Substitutions in a minibinder against a cyanobacterial I42 family protein

The target is a protease inhibitor I42 family protein from Cyanophyceae, or possibly one domain of it.

Target sequence: MSEITLTQADNGRTIDIWVGDRLDVNLRENPTTGFQWGIDQNNDEVLRVEGAEYISPTTSPIGGAGQRTFTFIGQQSGTAELRLKLWREWQGESSVVERFTVTIQVHD

The starting binder, an 84-residue miniprotein: MKVKTITVKARKISEEELEKIAEEFSISEELLKDVIMGALFNIEKGREVINLSPEDADELNAGIFIKDNSFEDGELTLILGVIQ

Modelled complex:
Amino acid sequence: MSEITLTQADNGRTIDIWVGDRLDVNLRENPTTGFQWGIDQNNDEVLRVEGAEYISPTTSPIGGAGQRTFTFIGQQSGTAELRLKLWREWQGESSVVERFTVTIQVHD
Amino acid sequence: MKVKTITVKARKISEEELEKIAEEFSISEELLKDVIMGALFNIEKGREVINLSPEDADELNAGIFIKDNSFEDGELTLILGVIQ
Repeated sequence: MSEITLTQADNGRTIDIWVGDRLDVNLRENPTTGFQWGIDQNNDEVLRVEGAEYISPTTSPIGGAGQRTFTFIGQQSGTAELRLKLWREWQGESSVVERFTVTIQVHD
Repeated sequence: MKVKTITVKARKISEEELEKIAEEFSISEELLKDVIMGALFNIEKGREVINLSPEDADELNAGIFIKDNSFEDGELTLILGVIQ
């Protein structure tokens, strides 16, 4: 069982993990005006969402940036196209200002 | 760093009150609305309303932020911070 961490620099990549692996996706977020990262698309059978947590700039061990951390678990073998978007959900799709996309290949 | 605070009841605040607050603190009325509406949306969806310290808000270059919130008896009260 491994822990894999992705950031915005990993946008567009294909990542290989194993069933039972933990995948954290850490994305910069400034929530002051209602913008939050949300899941746009995922294959929930392959890659299970475990949670999402905001970590403030002064609490972050890397420092300098607030971040939203999504936690996933490799649930079964297969491929998940994970797509996240930064938006004001109450304003809808036209409010999207950033996207993050990664392909997760889960192996058993 | 100078921080002014404003307490609002998110579901009860009027357009007139928003205009007065925006003028008094020299902030965009549109921005103030977005902060309040975002908080209301999150509470109604059972999601977290994120509080920031003044230091966090400064690091994010946020001139307005939610310093604290409470949700009691169906009323969302926000303590907003404005960095001078």

The site on the target takes in a stretch from Glu29 to Gly38, Tyr54 and the Ser56 to Thr58 loop, and a patch from Arg88 to Gln91. The binder meets it with its second and third helices and nearby loops. All structures and changes in binding described here are computed, not measured. Each mutant is made from, and compared with, the best design so far, the working design.

The first substitution is Asp56Glu, in the binder's third helix, where the aspartate hydrogen-bonds to the target's Ser56 and Thr58 and rests against Pro57. In terms of predicted binding, it is a large improvement, and it is carried forward. The glutamate bonds to Ser56 and lies along all of that short stretch, so the extra methylene probably gives it a more comfortable reach. Elsewhere, binder Asp34 and Asn42 gain hydrogen bonds to target Trp90 and Gln36, while binder Leu60 loses a backbone bond to target Asn30.

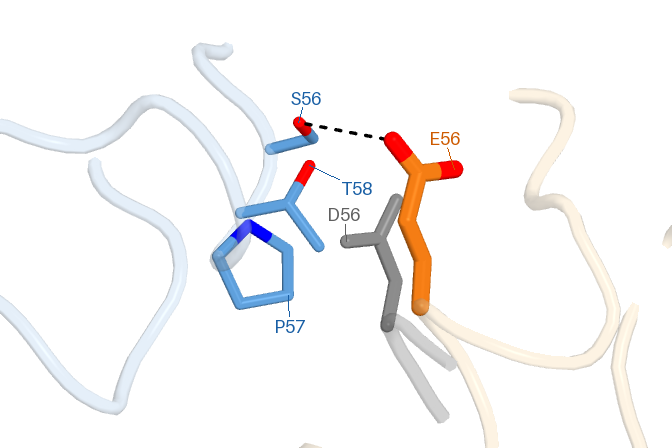
Asp56Glu beside target Ser56, Pro57 and Thr58, with the old side chain gray, the new one orange and target residues blue. Throughout, dashed lines are the polar contacts of just the one model drawn; a bond that most other predictions lack is treated as absent in the text.

Leu52Gln/Phe65Leu changes a binder loop leucine that grazes target Pro31, Thr32 and Tyr54, and a strand phenylalanine that grazes Thr32. The modelled complex is likely far looser than with the working design. The binder can no longer be placed reliably. Such light contacts hardly explain that, though either residue might support the binder's own fold.

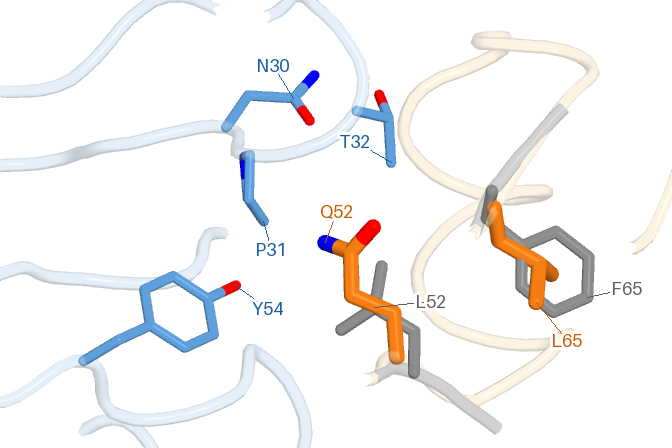
Leu52Gln/Phe65Leu laid onto the earlier pose, near target Asn30, Pro31, Thr32 and Tyr54.

Ile50Leu alters a binder loop residue that sits against target Pro31 and Tyr54. With it, the binder is expected to bind much less tightly. No dependable pose emerges. Leucine is just as large and hydrophobic, so the shape of the beta-branched isoleucine seems to matter against these rings.

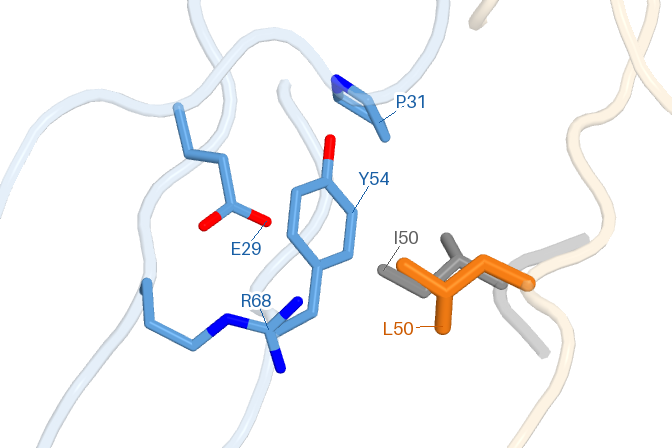
Ile50Leu with target Glu29, Pro31, Tyr54 and Arg68.

Arg47Tyr replaces a binder loop arginine that forms a salt bridge with target Glu89. In predicted binding, this is neither a gain nor a loss, and the arginine stays. The tyrosine only brushes target Gln36 and Glu89, and binder Leu31 and Asp34 lose touch with target Thr33 and Trp90, respectively. The salt bridge appears to be worth little, perhaps because water competes for it.

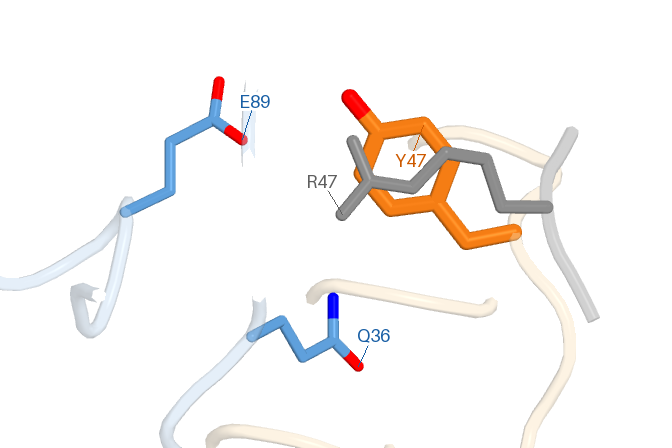
Arg47Tyr with target Gln36 and Glu89.

Glu56Tyr exchanges the binder glutamate lying along target Ser56 to Thr58 for an aromatic ring. The predicted complex is likely much looser. Its arrangement is uncertain, but a bulky, uncharged ring is plausibly a poor substitute for a flexible carboxylate among these hydroxyls.

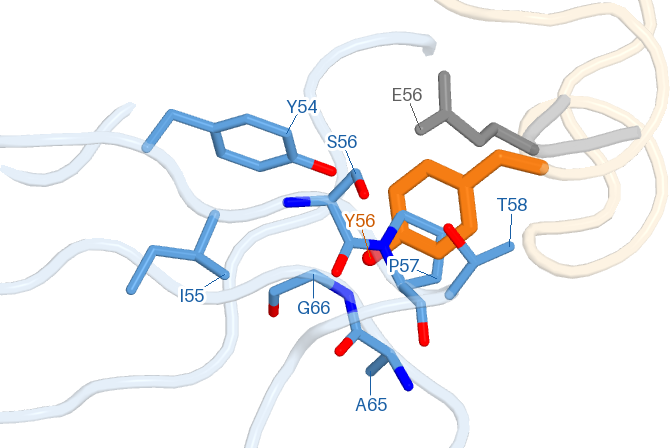
Glu56Tyr laid onto the earlier pose, by the target segment from Tyr54 to Thr58.

Asn42Val/Ile50Leu changes the second-helix asparagine bonded to target Gln36, together with the isoleucine against target Pro31 and Tyr54. With both, the binder is expected to bind far less tightly. Again it finds no convincing position. Ile50Leu did as much alone, so we learn little about the valine.

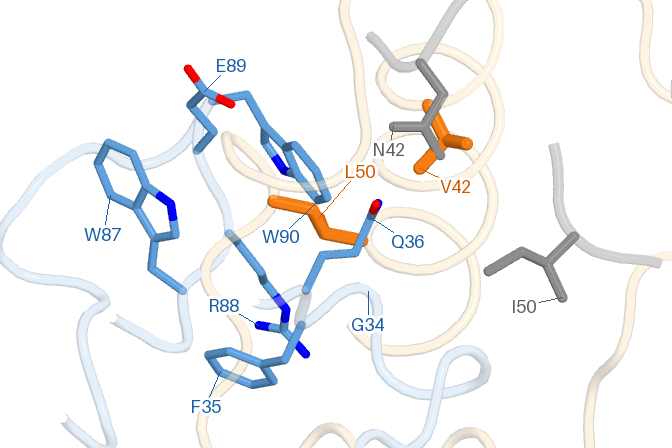
Asn42Val/Ile50Leu laid onto the earlier pose, with target residues including Gln36, Glu89 and Trp90.

Glu48Asp/Ile50Thr shortens a binder loop glutamate that skims target Tyr54 and replaces the isoleucine against Pro31 and Tyr54. For predicted binding, the pair is a large step backward. The docking is too uncertain to read. Threonine keeps the beta branch but is smaller and polar, which may spoil the hydrophobic fit, although the aspartate could share the blame.

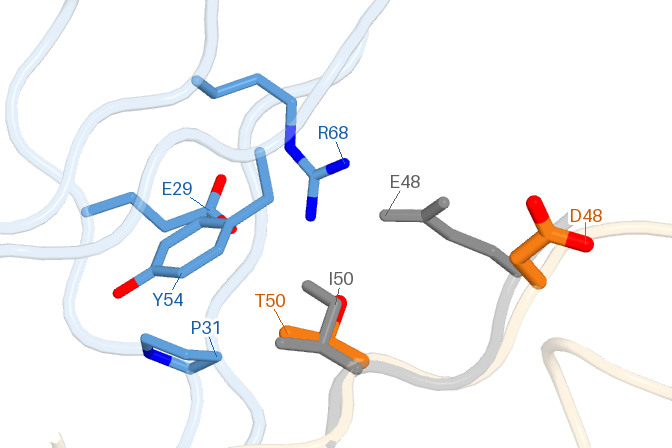
Glu48Asp/Ile50Thr with target Glu29, Pro31, Tyr54 and Arg68.

Asp34Asn neutralizes a residue in the binder's second helix that forms a salt bridge with target Arg88, leans on Arg88 and Trp90, and hydrogen-bonds to Trp90 and Gln91. The modelled complex is likely tighter, and this mutant becomes the working design. Asparagine keeps all of those contacts except the salt bridge, while binder Asn42 loses its bond to target Gln36. A neutral amide may cost less to strip of water beside the tryptophan than a carboxylate does.

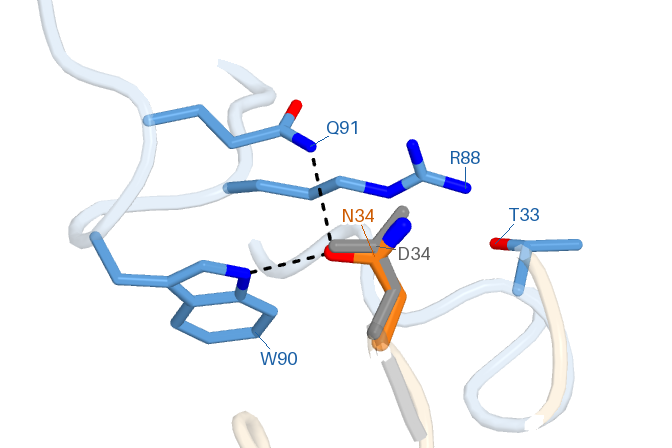
Asp34Asn with target Thr33, Arg88, Trp90 and Gln91.

Glu56Ser shortens the binder glutamate, which in this working design bonds to target Ser56 and Thr58 and covers Pro57. With serine, the binder is expected to bind less tightly. It still bonds to Thr58 and touches Pro57, but lets go of Ser56. A short side chain presumably cannot span this loop as well.

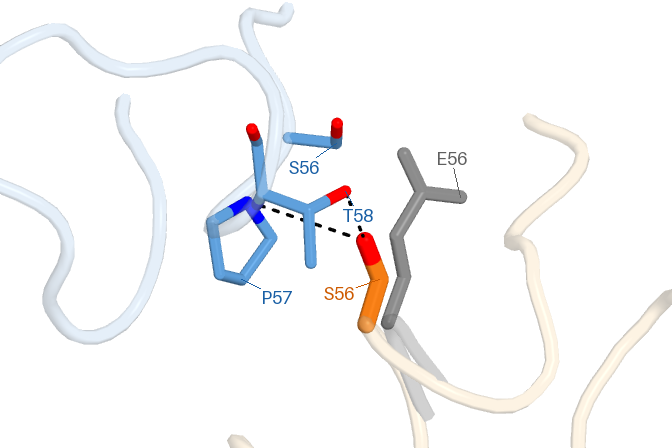
Glu56Ser with target Ser56, Pro57 and Thr58.

Phe41Tyr/Ala62Val enlarges the binder's second-helix phenylalanine, which lies against target Glu89 and Trp90, and a loop alanine against target Thr32. In terms of computed binding, this is a major setback. The mutant has no trustworthy placement. Either the added hydroxyl or the added methyls could crowd a close fit, and we cannot tell which.

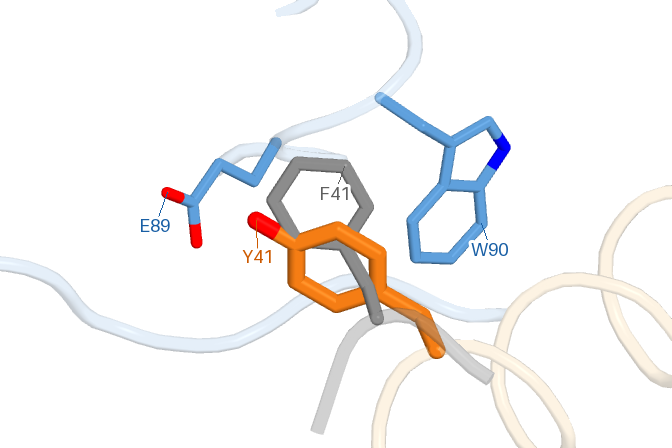
Phe41Tyr with target Glu89 and Trp90.

Leu31Met/Glu56Lys changes a second-helix leucine touching target Thr33 and reverses the binder's charge beside target Ser56 and Thr58. The predicted complex is likely far looser. No binding mode can be assigned with confidence. Lysine cannot accept hydrogen bonds as glutamate does, which makes it a suspect, but the methionine is not tested separately.

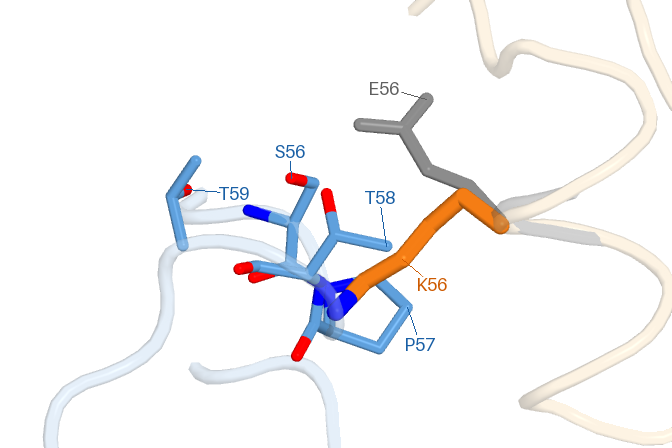
Glu56Lys laid onto the earlier pose, by target Ser56, Pro57, Thr58 and Thr59.

Glu59Lys reverses another charge in the binder's third helix, at a residue resting on target Pro57 and Gly64. With it, the binder is expected to bind about as tightly, and the glutamate is retained. The lysine merely grazes target Thr58. Meanwhile binder Arg47 reaches target Arg68 and the Trp37 backbone, and binder Leu60 meets target Ala65. Position 59 has no charged partner, which may explain its tolerance.

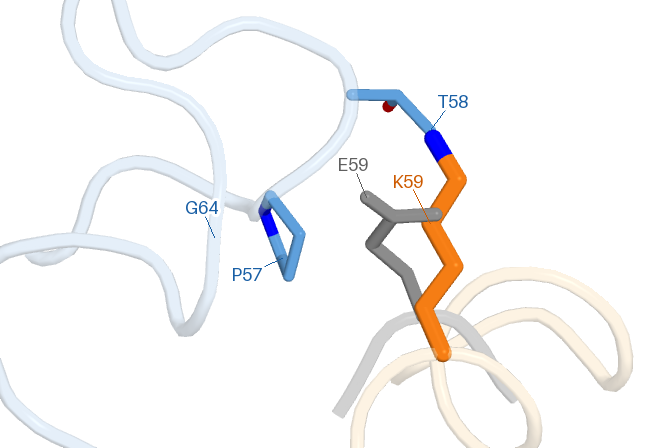
Glu59Lys with target Pro57, Thr58 and Gly64.

Ala62Asn puts an amide in place of the binder methyl that touches target Thr32. In predicted binding, it falls far behind the working design. The asparagine trades that contact for a hydrogen bond to target Asn30. Binder Asn42 and Phe65 pick up target Gln36 and Thr32, but the salt bridge from binder Lys45 to target Glu89 goes. As the mutant with valine here also fared badly, this spot may have room only for a small side chain.

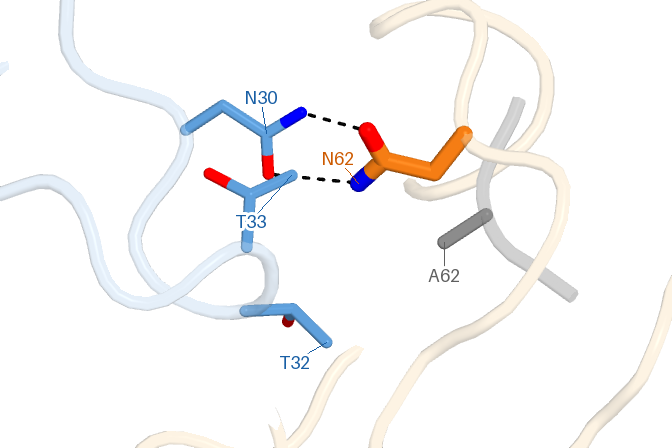
Ala62Asn with target Asn30, Thr32 and Thr33.

Asn42Gln/Lys45Arg lengthens two residues of the binder's second helix, the asparagine now just brushing target Gln36 and the lysine paired with target Glu89. The modelled complex is likely looser. The glutamine only skims Gln36 and Trp90, and the arginine makes no lasting contact. Losing the salt bridge is a plausible cause, though neither substitution is isolated.

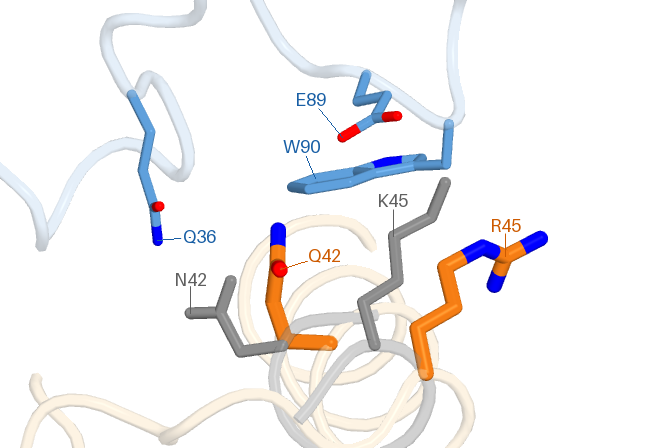
Asn42Gln/Lys45Arg with target Gln36, Glu89 and Trp90.

Ile6Val/Asn42Asp trims a first-strand binder residue with no steady target contact and charges the asparagine that brushes target Gln36. With these, the binder is expected to bind more tightly, and both are carried forward. The aspartate hydrogen-bonds to Gln36, binder Arg47 bonds to the target's Trp37 backbone, and binder Leu60 reaches target Ala65. A carboxylate is a good acceptor for a glutamine amide, but the valine, still out of contact, could contribute through the fold.

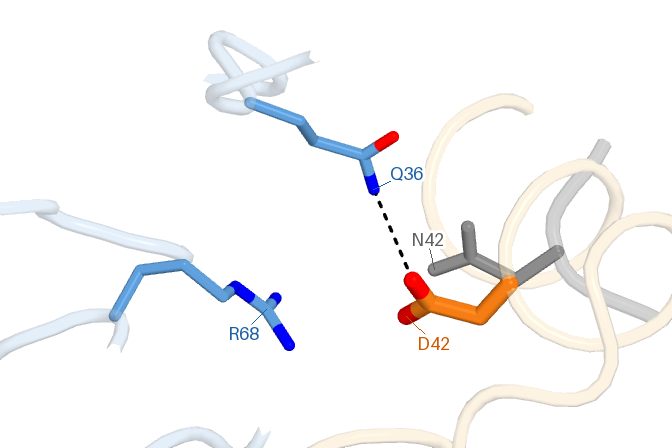
Asn42Asp with target Gln36 and Arg68.

Met37Gln/Leu60Pro replaces the binder's second-helix methionine against target Trp90 and its third-helix leucine against target Asn30, Pro57 and Ala65. In terms of predicted binding, it is a large step backward. The glutamine still touches Trp90, but the proline loses the leucine's contacts and the binder shifts. Binder Asn34 and Gly38 release target Trp90 and Gln36, while binder Val35 and Asn61 find target Thr33 and Asn30. Proline may distort the helix, though the glutamine cannot be cleared.

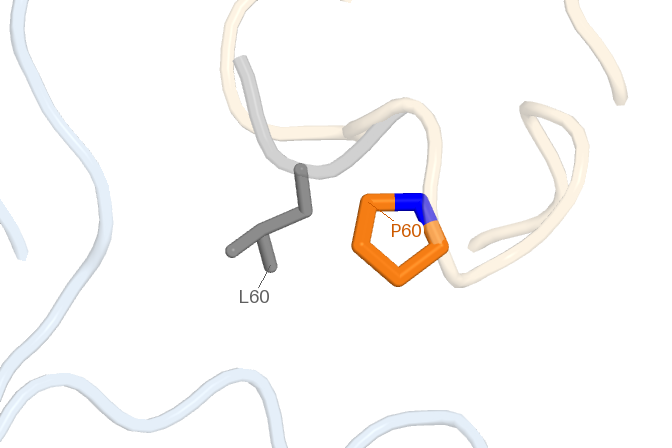
Leu60Pro, with the old binder laid onto the new pose and no target residue near enough to draw.

Met37Trp/Glu56Ser enlarges the binder methionine against target Trp90 and shortens the glutamate on target Ser56 to Thr58. The predicted complex is likely much looser. The tryptophan stays against Trp90, and the serine bonds to Ser56 and Thr58 but covers less of the loop. Serine alone cost less in an earlier working design, so the bulky indole may add a penalty, although the contacts do not show one.

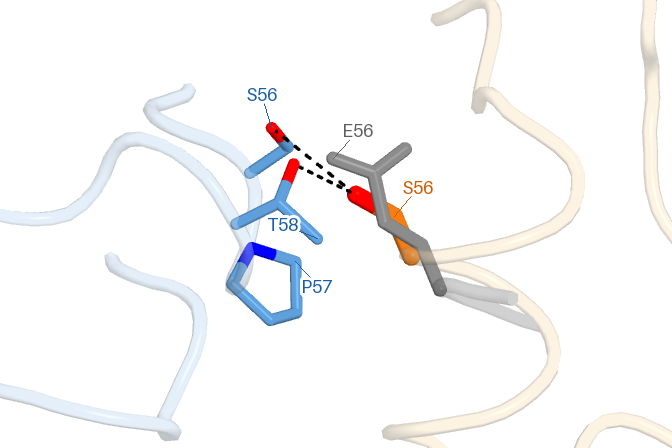
Glu56Ser with target Ser56, Pro57 and Thr58.

The best design overall carries Ile6Val/Asp34Asn/Asn42Asp/Asp56Glu. It is predicted to bind far better than the starting binder, with a confidently modelled interface.

Final sequence: MKVKTVTVKARKISEEELEKIAEEFSISEELLKNVIMGALFDIEKGREVINLSPEEADELNAGIFIKDNSFEDGELTLILGVIQ

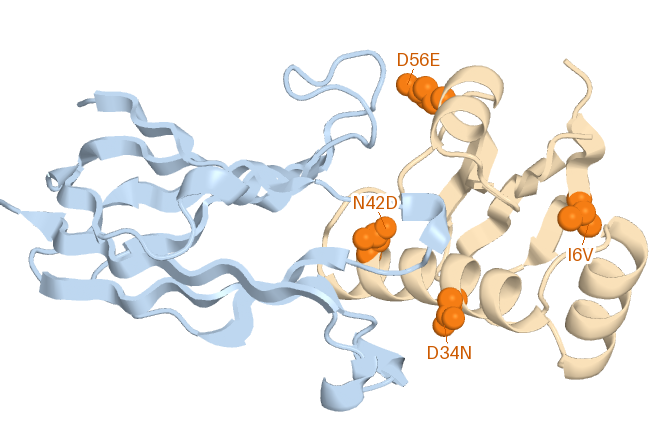
The final complex, target pale blue and binder pale orange, with side chains that differ from the start as orange spheres.

Against this target, the predictions favor glutamate at binder position 56, long enough to lie along target Ser56 to Thr58 and able to accept hydrogen bonds, over aspartate, serine or tyrosine. They favor isoleucine at binder position 50 against target Pro31 and Tyr54, a small alanine at 62 against target Thr32, and a neutral asparagine at 34 beside target Trp90 and Gln91. On evidence from paired substitutions only, they also favor binder Asp42 facing target Gln36, Lys45 facing target Glu89, Met37 and Phe41 against target Trp90, and Leu60 against target Pro57 and its surroundings.

Binder positions 47 and 59 each tolerate the one replacement tried. What the predictions disfavor is reshaping the isoleucine, enlarging the alanine, shortening Glu56 or making it aromatic, and probably putting proline in the third helix or disturbing binder Leu52 and Phe65 together. Close fit and well-placed hydrogen bonds appear to count for more here than salt bridges do.